Researcher: A phenylalanine in a target loop stands out at this site, ringed by side chains from our nanobody. The target is a response regulator transcription factor from Bacillaceae, possibly just one domain of it.

Target sequence: MNSCLSLSRKGEKVENASELHLTERESMILGLLAEGYDNKKIGSYLFLSEHTVRDYVSSLMTKLKAKNRTQVVASAFRLGLLN

Starting nanobody: EVQLVESGGGLVQPGGSLRLSCAASGFTFSDENMYWVRQAPGKGLEWVATILTIRNFIFYVDSVKGRFTISRDNAKKSLYLQMNSLRAEDTAVYYCARKREGAGSDSYDMEYGLYRGQGTLVTVSS

Predicted structure:
């Protein structure tokens, strides 16, 4: 589901893709990944099935060019997406 | 011993605003992700908003995005929901909630997965 932004024909999100922008759901998933939760626990906190969480984690790996979920978190800290 | 007590509901006209409050006790409030959920008359429970402990990341159901703002004050052990531009379809009992401990804690189902207070009624009617 989406609540993502305006990805848009206006190109706002696309134009910022070279500067890396996460959807709202991706940011929430990233926050819980940084807490060390597995996909089932993340789903329980966000009312998403484990399968749906897995898809978000895969999207994060693609966007952050990370090979695994540990690298997702490490890259997010290096890029200033987490503190 | 865990207590969540919601307040601030009432009757309001469409387009109006209300601020809901939730007083928490019996647990370490700052350690818990917190939620607002609601139940419209004759309907099931609907998730409204989440605030995570990490960085206070915030997430809303699409129907309230841009109109509602969740916030928390850890020093006061309080959770808030500022509701603006209210519509008739926002009429519901609003519940402050946290994840249940033990049975249900890993469920993504709200009925089984959440501990919630007794709620506060919001009626939006012209």
């Amino acid at each position: 589901m989406n609540s993502c932004l305006s990805l848009s024909r206006k190109g706002e999100k696309v134009e910022n893709a070279s500067e890396l922008h996460l959807t709202e759901r991706e940011s929430m998933i990233l926050g819980l990944l940084a807490e060390g939760y597995d996909n089932k626990k993340i789903g329980s906190y966000l009312f998403l099935s484990e399968h749906t969480v897995r898809d978000y984690v895969s999207s994060l790996m693609t966007k952050l060019k990370a090979k695994n979920r540990t690298q997702v978190v490490a890259s997010a800290f290096r890029l200033g997406l987490l503190n | 011993e865990v207590q969540l007590v919601e307040s601030g509901g009432g009757l309001v006209q469409p387009g109006g605003s209300l601020r809901l409050s939730c007083a928490a006790s019996g647990f370490t409030f700052s350690d818990e992700n917190m939620y607002w959920v609601r139940q419209a008359p004759g309907k099931g429970l609907e998730w409204v908003a989440t605030i995570l402990t990490i960085r206070n990341f915030i997430f809303y159901v699409d129907s309230v995005k841009g109109r509602f703002t969740i916030s928390r004050d850890n020093a006061k052990k309080s959770l808030y929901l500022q509701m603006n531009s209210l519509r008739a379809e926002d009429t519901a009992v609003y519940y402050c909630a946290r994840k249940r401990e033990g049975a249900g804690s890993d469920s993504y189902d709200m009925e089984y997965g959440l501990y919630r207070g007794q709620g506060t009624l919001v009626t939006v009617s012209s």

Modeller: That is the target's Phe47, numbering each chain sequentially, without an antibody scheme. The structures and binding effects we discuss are all computed, not measured.

Researcher: The binder's Tyr108, in CDR3, rests against target Phe47, Leu48 and Ser49. Does Tyr108Glu weaken or strengthen predicted binding?

Modeller: It weakens it. The variant has no reliable pose, but a charged carboxylate is probably a poor partner for this largely nonpolar patch.

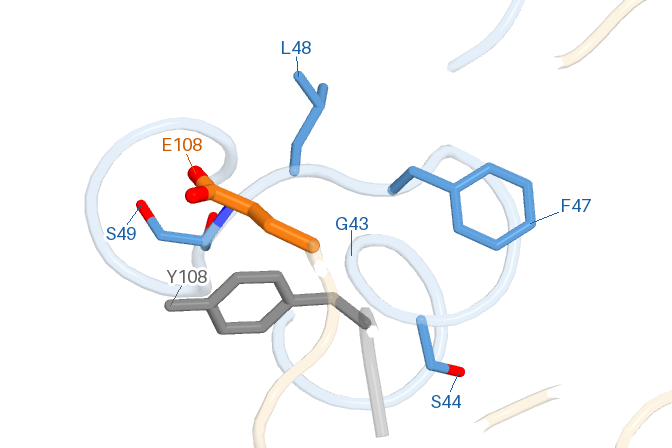
Tyr108Glu, with the old side chain gray, the new one orange, and target residues including Phe47, Leu48 and Ser49 blue. Here and below, any dashes link polar atoms that lie close in one sampled model; the discussion ignores those that don't recur across predictions.

Researcher: Binder Arg55, in CDR2, only grazes target Leu82 and Asn83. Is the Arg55Ser variant expected to hold on as well as before?

Modeller: No, it holds on less well in the prediction, and its placement is uncertain. Such faint contacts don't explain the loss.

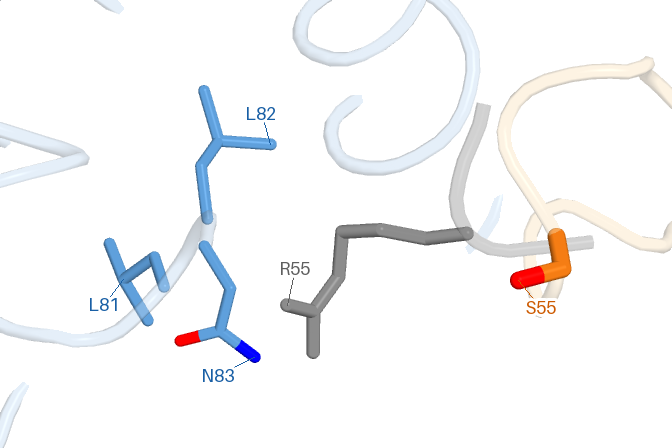
Arg55Ser, laid onto the earlier pose near target Leu81, Leu82 and Asn83.

Researcher: Binder Lys99, in CDR3, lies against target Ser44 and Tyr45 and hydrogen-bonds to the Ser44 backbone. Does Lys99Phe reduce affinity?

Modeller: Yes, predicted affinity falls sharply, and no dependable pose emerges. A phenyl ring cannot donate that hydrogen bond, and may fit badly where a flexible chain lies.

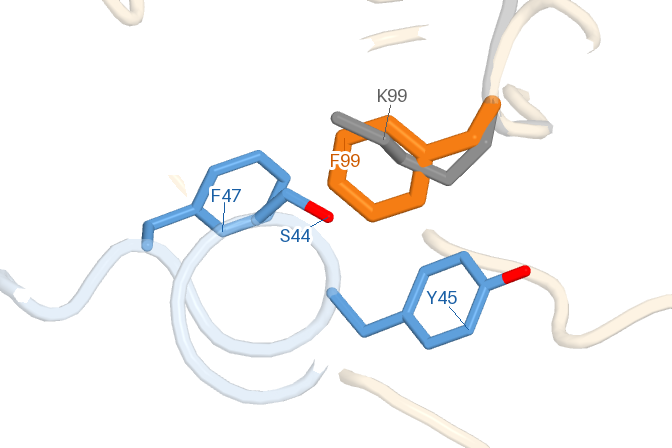
Lys99Phe, laid onto the earlier pose beside target Ser44, Tyr45 and Phe47.

Researcher: With Tyr108Ser replacing the binder's ring against target Phe47, Leu48 and Ser49, does the nanobody become less sticky?

Modeller: Yes, it is predicted to be less sticky. Its new contacts are unclear, but serine is probably too small to cover that loop.

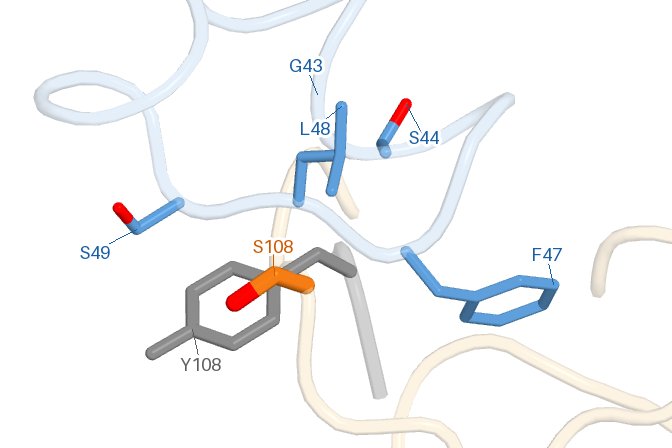
Tyr108Ser beside target Phe47, Leu48 and Ser49.

Researcher: Binder Met110, also in CDR3, leans on target Phe47. How's binding affected by Met110Asn?

Modeller: Negatively, by prediction, with no trustworthy pose. A shorter, polar amide likely makes a poorer neighbour for the aromatic ring than methionine does.

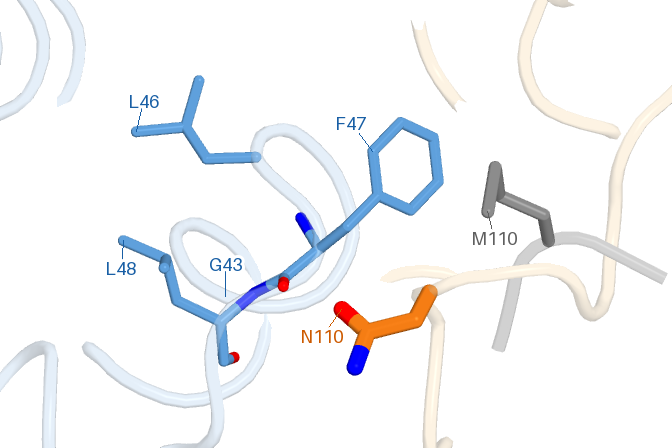
Met110Asn, laid onto the earlier pose near target Leu46, Phe47 and Leu48.

Researcher: Binder Ser107, in the same loop, just brushes target Ser44. What does Ser107Trp do to predicted engagement?

Modeller: It probably weakens it. The pose is unresolved, so crowding by the bulky indole is only a guess.

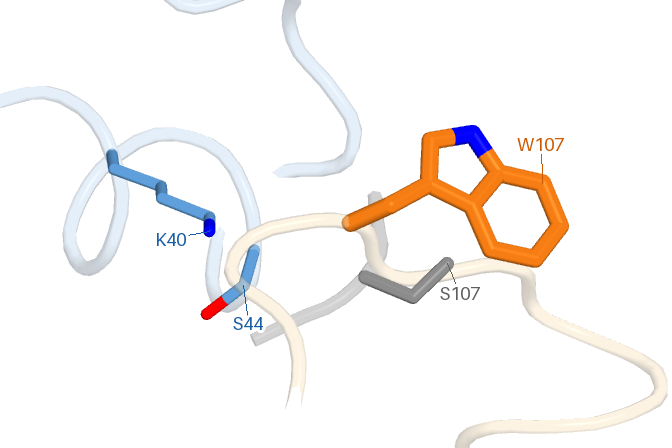
Ser107Trp, laid onto the earlier pose near target Lys40 and Ser44.

Researcher: Lys99Trp replaces the binder lysine that meets target Tyr45 and bonds to the Ser44 backbone. Does it weaken or strengthen binding?

Modeller: It weakens predicted binding, leaving no clear pose. Both aromatic replacements lose ground, which suggests this spot suits a slender hydrogen-bond donor.

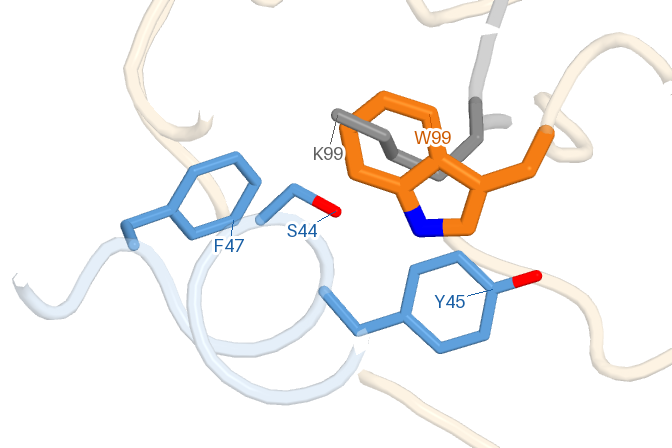
Lys99Trp beside target Ser44, Tyr45 and Phe47.

Researcher: Binder Phe57, in CDR2, sits against target Gly31 and Leu82. Does the Phe57Tyr variant still hold on as well?

Modeller: Yes, and even better in the prediction, so it becomes the baseline. The pose shifts, and Tyr57 contacts and hydrogen-bonds to target Glu35. Binder Leu52 gains contact with target Tyr45, binder Phe59 with target Leu32, and binder Lys99 with target Phe47. The gain may come from the added hydroxyl, the new seating, or both.

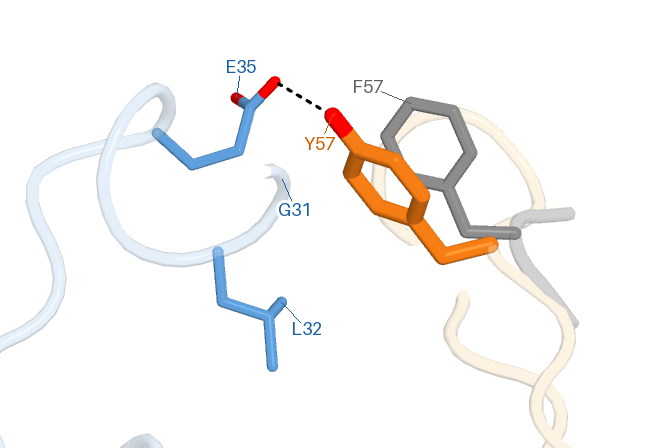
Phe57Tyr near target Gly31, Leu32 and Glu35, with the old binder laid onto the new pose.

Researcher: In this baseline, binder Asp106 in CDR3 forms a salt bridge with target Lys41. Does Asp106Tyr reduce affinity?

Modeller: Yes, computed affinity decreases. Tyrosine finds no lasting contact with the target, so apparently nothing repays the lost charge pair.

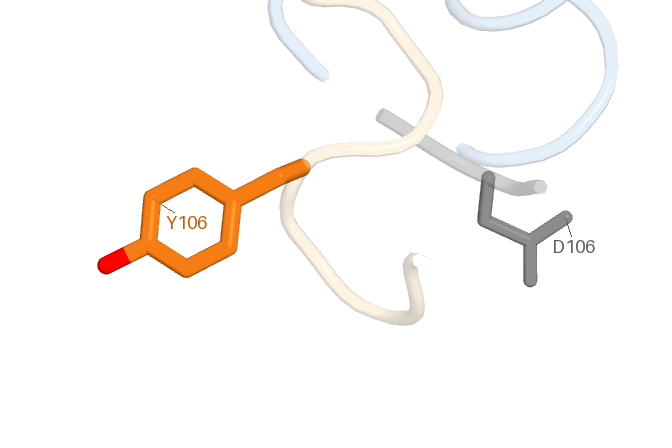
Asp106Tyr, with the old binder laid onto the new pose and no target residue close enough to draw.

Researcher: Asp106Asn puts a similarly sized amide in place of that partner of target Lys41. Does the binder become less sticky?

Modeller: Yes, far less sticky by prediction. Asparagine keeps no steady hold on the target. Since its shape is so like aspartate's, the negative charge is probably what matters.

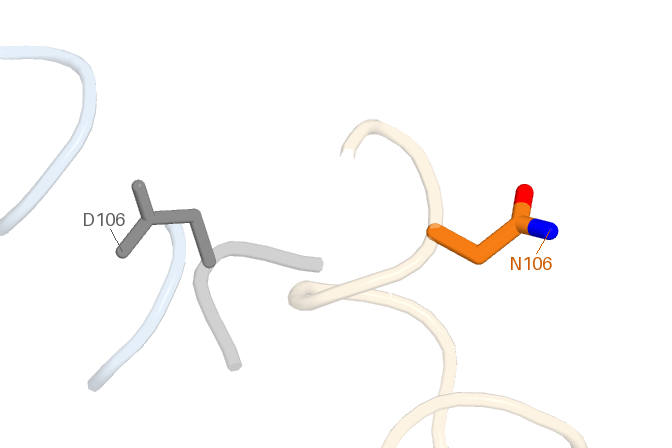
Asp106Asn, with the old binder laid onto the new pose and no target residue within drawing range.

Researcher: Binder Tyr108 still covers target Phe47, Leu48 and Ser49. How's binding affected by Tyr108Leu?

Modeller: Very negatively, in the prediction. Leucine touches the same residues, but binder Tyr57 loses target Glu35, and binder Lys99 stops pressing against target Ser44. Nonpolar character alone seems insufficient; the broad ring may help seat the whole nanobody.

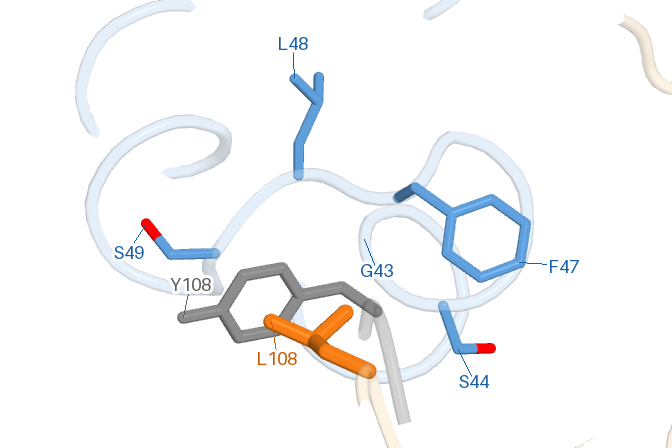
Tyr108Leu beside target Phe47, Leu48 and Ser49.

Researcher: Binder Phe59, in CDR2, nestles against target Met28, Leu32 and Leu46. What is the predicted consequence of Phe59Ile for engagement?

Modeller: Probably weaker engagement. Isoleucine keeps target Met28 but trades the leucines for Glu24 and Arg25. Some contacts appear elsewhere, yet binder Tyr57 loses target Glu35. The shorter, branched chain likely cannot span the hydrophobic patch.

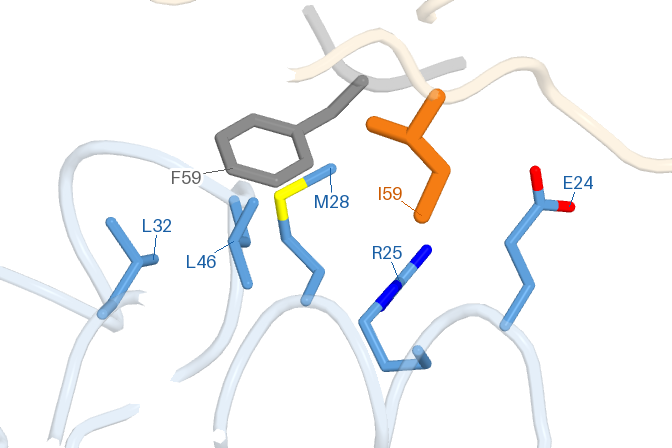
Phe59Ile among target Glu24, Arg25, Met28, Leu32 and Leu46.

Researcher: Does Phe59Leu, replacing the same ring on target Met28, Leu32 and Leu46, weaken or strengthen binding?

Modeller: It weakens modelled binding. Leucine also meets target Glu24, Arg25 and Met28, and binder Tyr57 again loses its hydrogen bond. With different branching giving the same pattern, the missing ring is the likely cause.

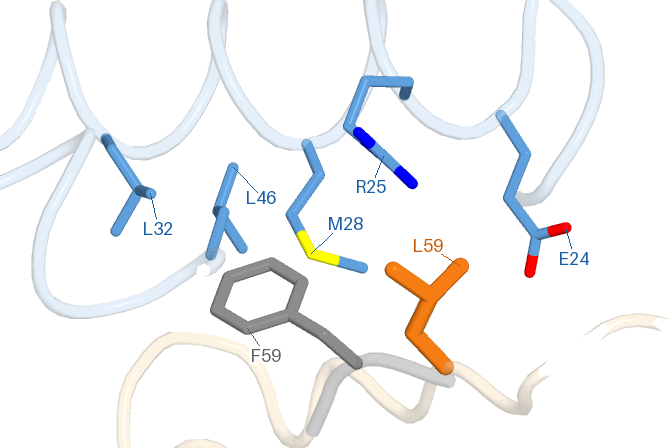
Phe59Leu among target Glu24, Arg25, Met28, Leu32 and Leu46.

Researcher: Tyr108Pro changes the binder residue lying across target Phe47, Leu48 and Ser49. Does this variant hold on as well as the baseline?

Modeller: No, it is predicted to hold on far less well, and has no reliable pose. Proline removes the aromatic surface and may also distort CDR3.

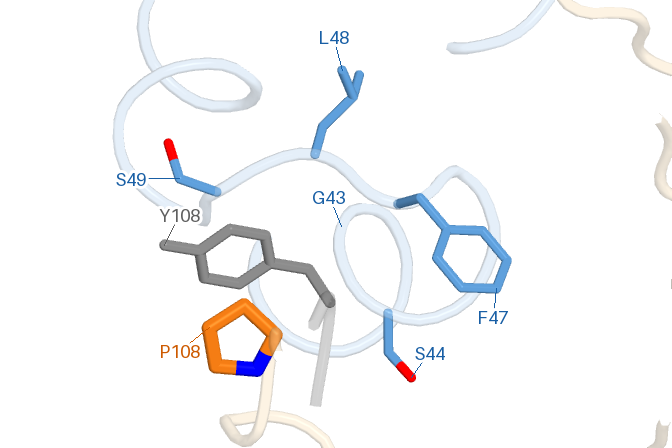
Tyr108Pro beside target Phe47, Leu48 and Ser49.

Researcher: Does Asp106Gln, at the binder's salt bridge to target Lys41, reduce affinity?

Modeller: Yes, predicted affinity drops steeply. Glutamine makes no persistent target contact, although binder Trp47 picks up target Met28. A longer neutral amide seems no substitute for the charge either.

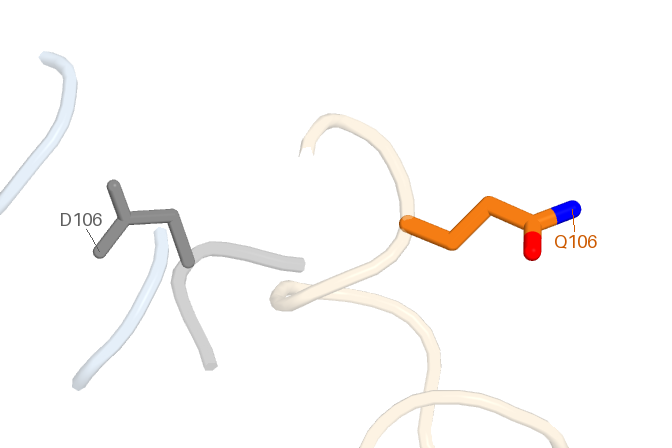
Asp106Gln, with the old binder laid onto the new pose and no target residue near enough to show.

Researcher: Binder Tyr35, in CDR1, rests on target Phe47. With Tyr35Pro, does the nanobody become less sticky?

Modeller: Yes, much less sticky in the prediction, with its placement uncertain. Proline probably strips away part of the wall around Phe47, and could disturb the nanobody's own backbone.

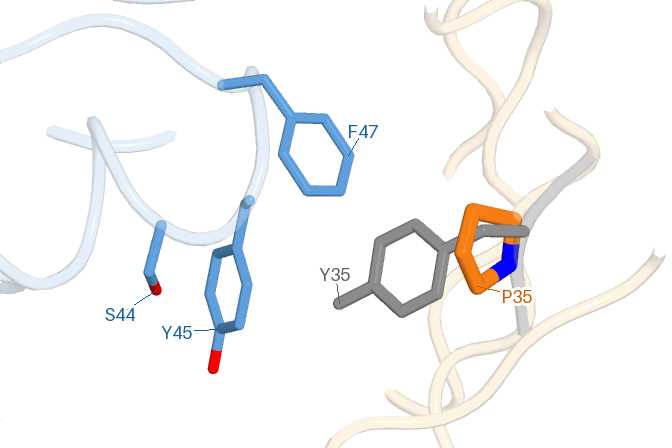
Tyr35Pro, laid onto the earlier pose near target Ser44, Tyr45 and Phe47.

Researcher: In the current baseline, binder Arg55 forms a salt bridge with target Glu35. How's binding affected by Arg55Lys?

Modeller: Positively, by prediction, and the mutation joins Phe57Tyr in the baseline. Lysine keeps the salt bridge and also lies against Glu35. Its slimmer tip may allow a closer fit with the same charge.

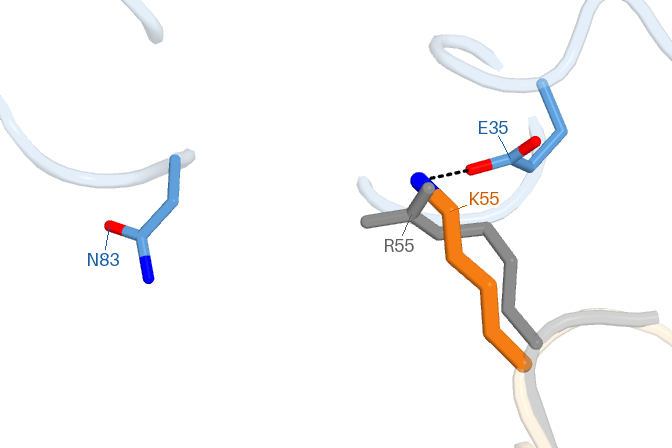
Arg55Lys beside target Glu35 and Asn83.

Researcher: Binder Tyr57 touches and hydrogen-bonds to that same target Glu35. What is predicted for engagement with Tyr57Met?

Modeller: Probably stronger engagement, making this the baseline, with Lys55 retained. Methionine gives up the hydrogen bond but contacts both Leu32 and Glu35 on the target. In the binder's framework, Trp47 gains target Met28 and Leu46, and Asp62 gains target Glu24, while binder Ile54 in CDR2 loses target Glu35. A flexible nonpolar chain may let the surfaces settle together, so the hydroxyl seems dispensable.

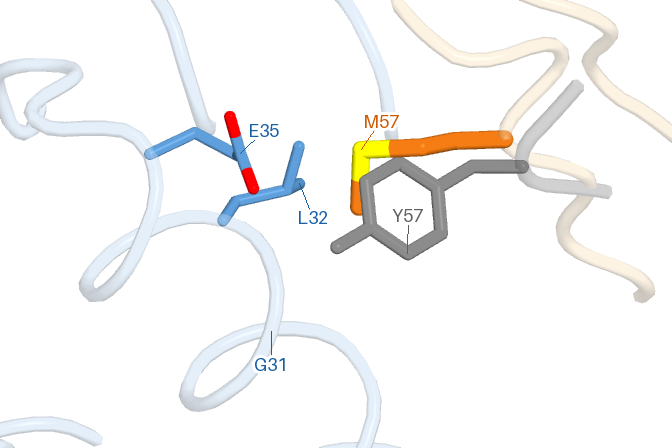
Tyr57Met beside target Gly31, Leu32 and Glu35.

Researcher: Binder Lys55 lies against target Glu35 and pairs with its charge. Does Lys55Gly weaken or strengthen binding?

Modeller: It greatly weakens predicted binding, so lysine stays. Glycine has no stable target contact. Binder Asp106 gains target Lys40, but the losses include binder Trp47's contact with target Leu46 and binder Thr50's hydrogen bond to the target Tyr45 backbone. Removing the charge pair and loosening CDR2 may both contribute.

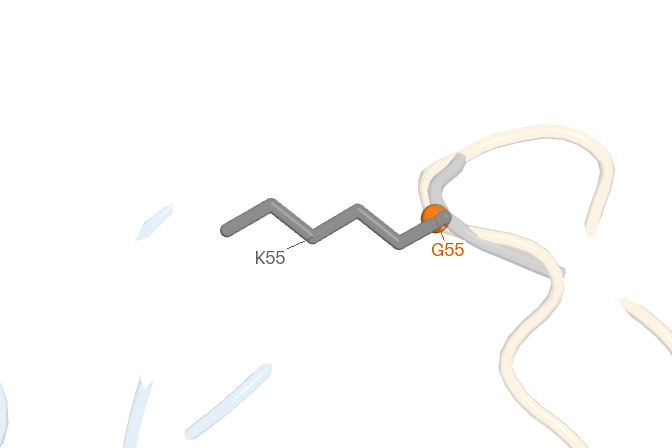
Lys55Gly, with the old binder laid onto the new pose and no target residue close enough to draw.

Researcher: Which design comes out best overall?

Modeller: The one carrying Arg55Lys and Phe57Met relative to the start. Its predicted binding is far better than the starting nanobody's, and its interface is modelled with confidence.

Final nanobody: EVQLVESGGGLVQPGGSLRLSCAASGFTFSDENMYWVRQAPGKGLEWVATILTIKNMIFYVDSVKGRFTISRDNAKKSLYLQMNSLRAEDTAVYYCARKREGAGSDSYDMEYGLYRGQGTLVTVSS

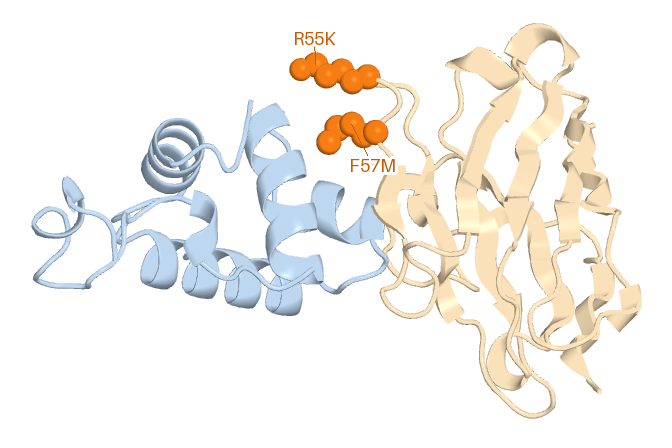
The whole final complex, with the target pale blue, the binder pale orange, and side chains that differ from the start as orange spheres.

Researcher: What does this target want from a binder?

Modeller: The predictions favor aromatic and nonpolar side chains around target Phe47, supplied by binder Tyr35, Tyr108 and Met110. Binder Trp47 and Leu114 sit there too, though no variant tests them. On the patch of target Met28, Leu32 and Leu46, binder Phe59 does better than leucine or isoleucine. At binder position 57, beside target Leu32 and Glu35, tyrosine improves on phenylalanine, and methionine on tyrosine.

Around that core, they favor matched polar partners: binder Asp106 for target Lys41, binder Lys55 for target Glu35, and binder Lys99 for the target Ser44 backbone. On the binder, they argue against neutral residues at 55 or 106, bulky rings at 99 or 107, a short polar amide at 110, proline at 35, and giving up the ring at 59 or 108.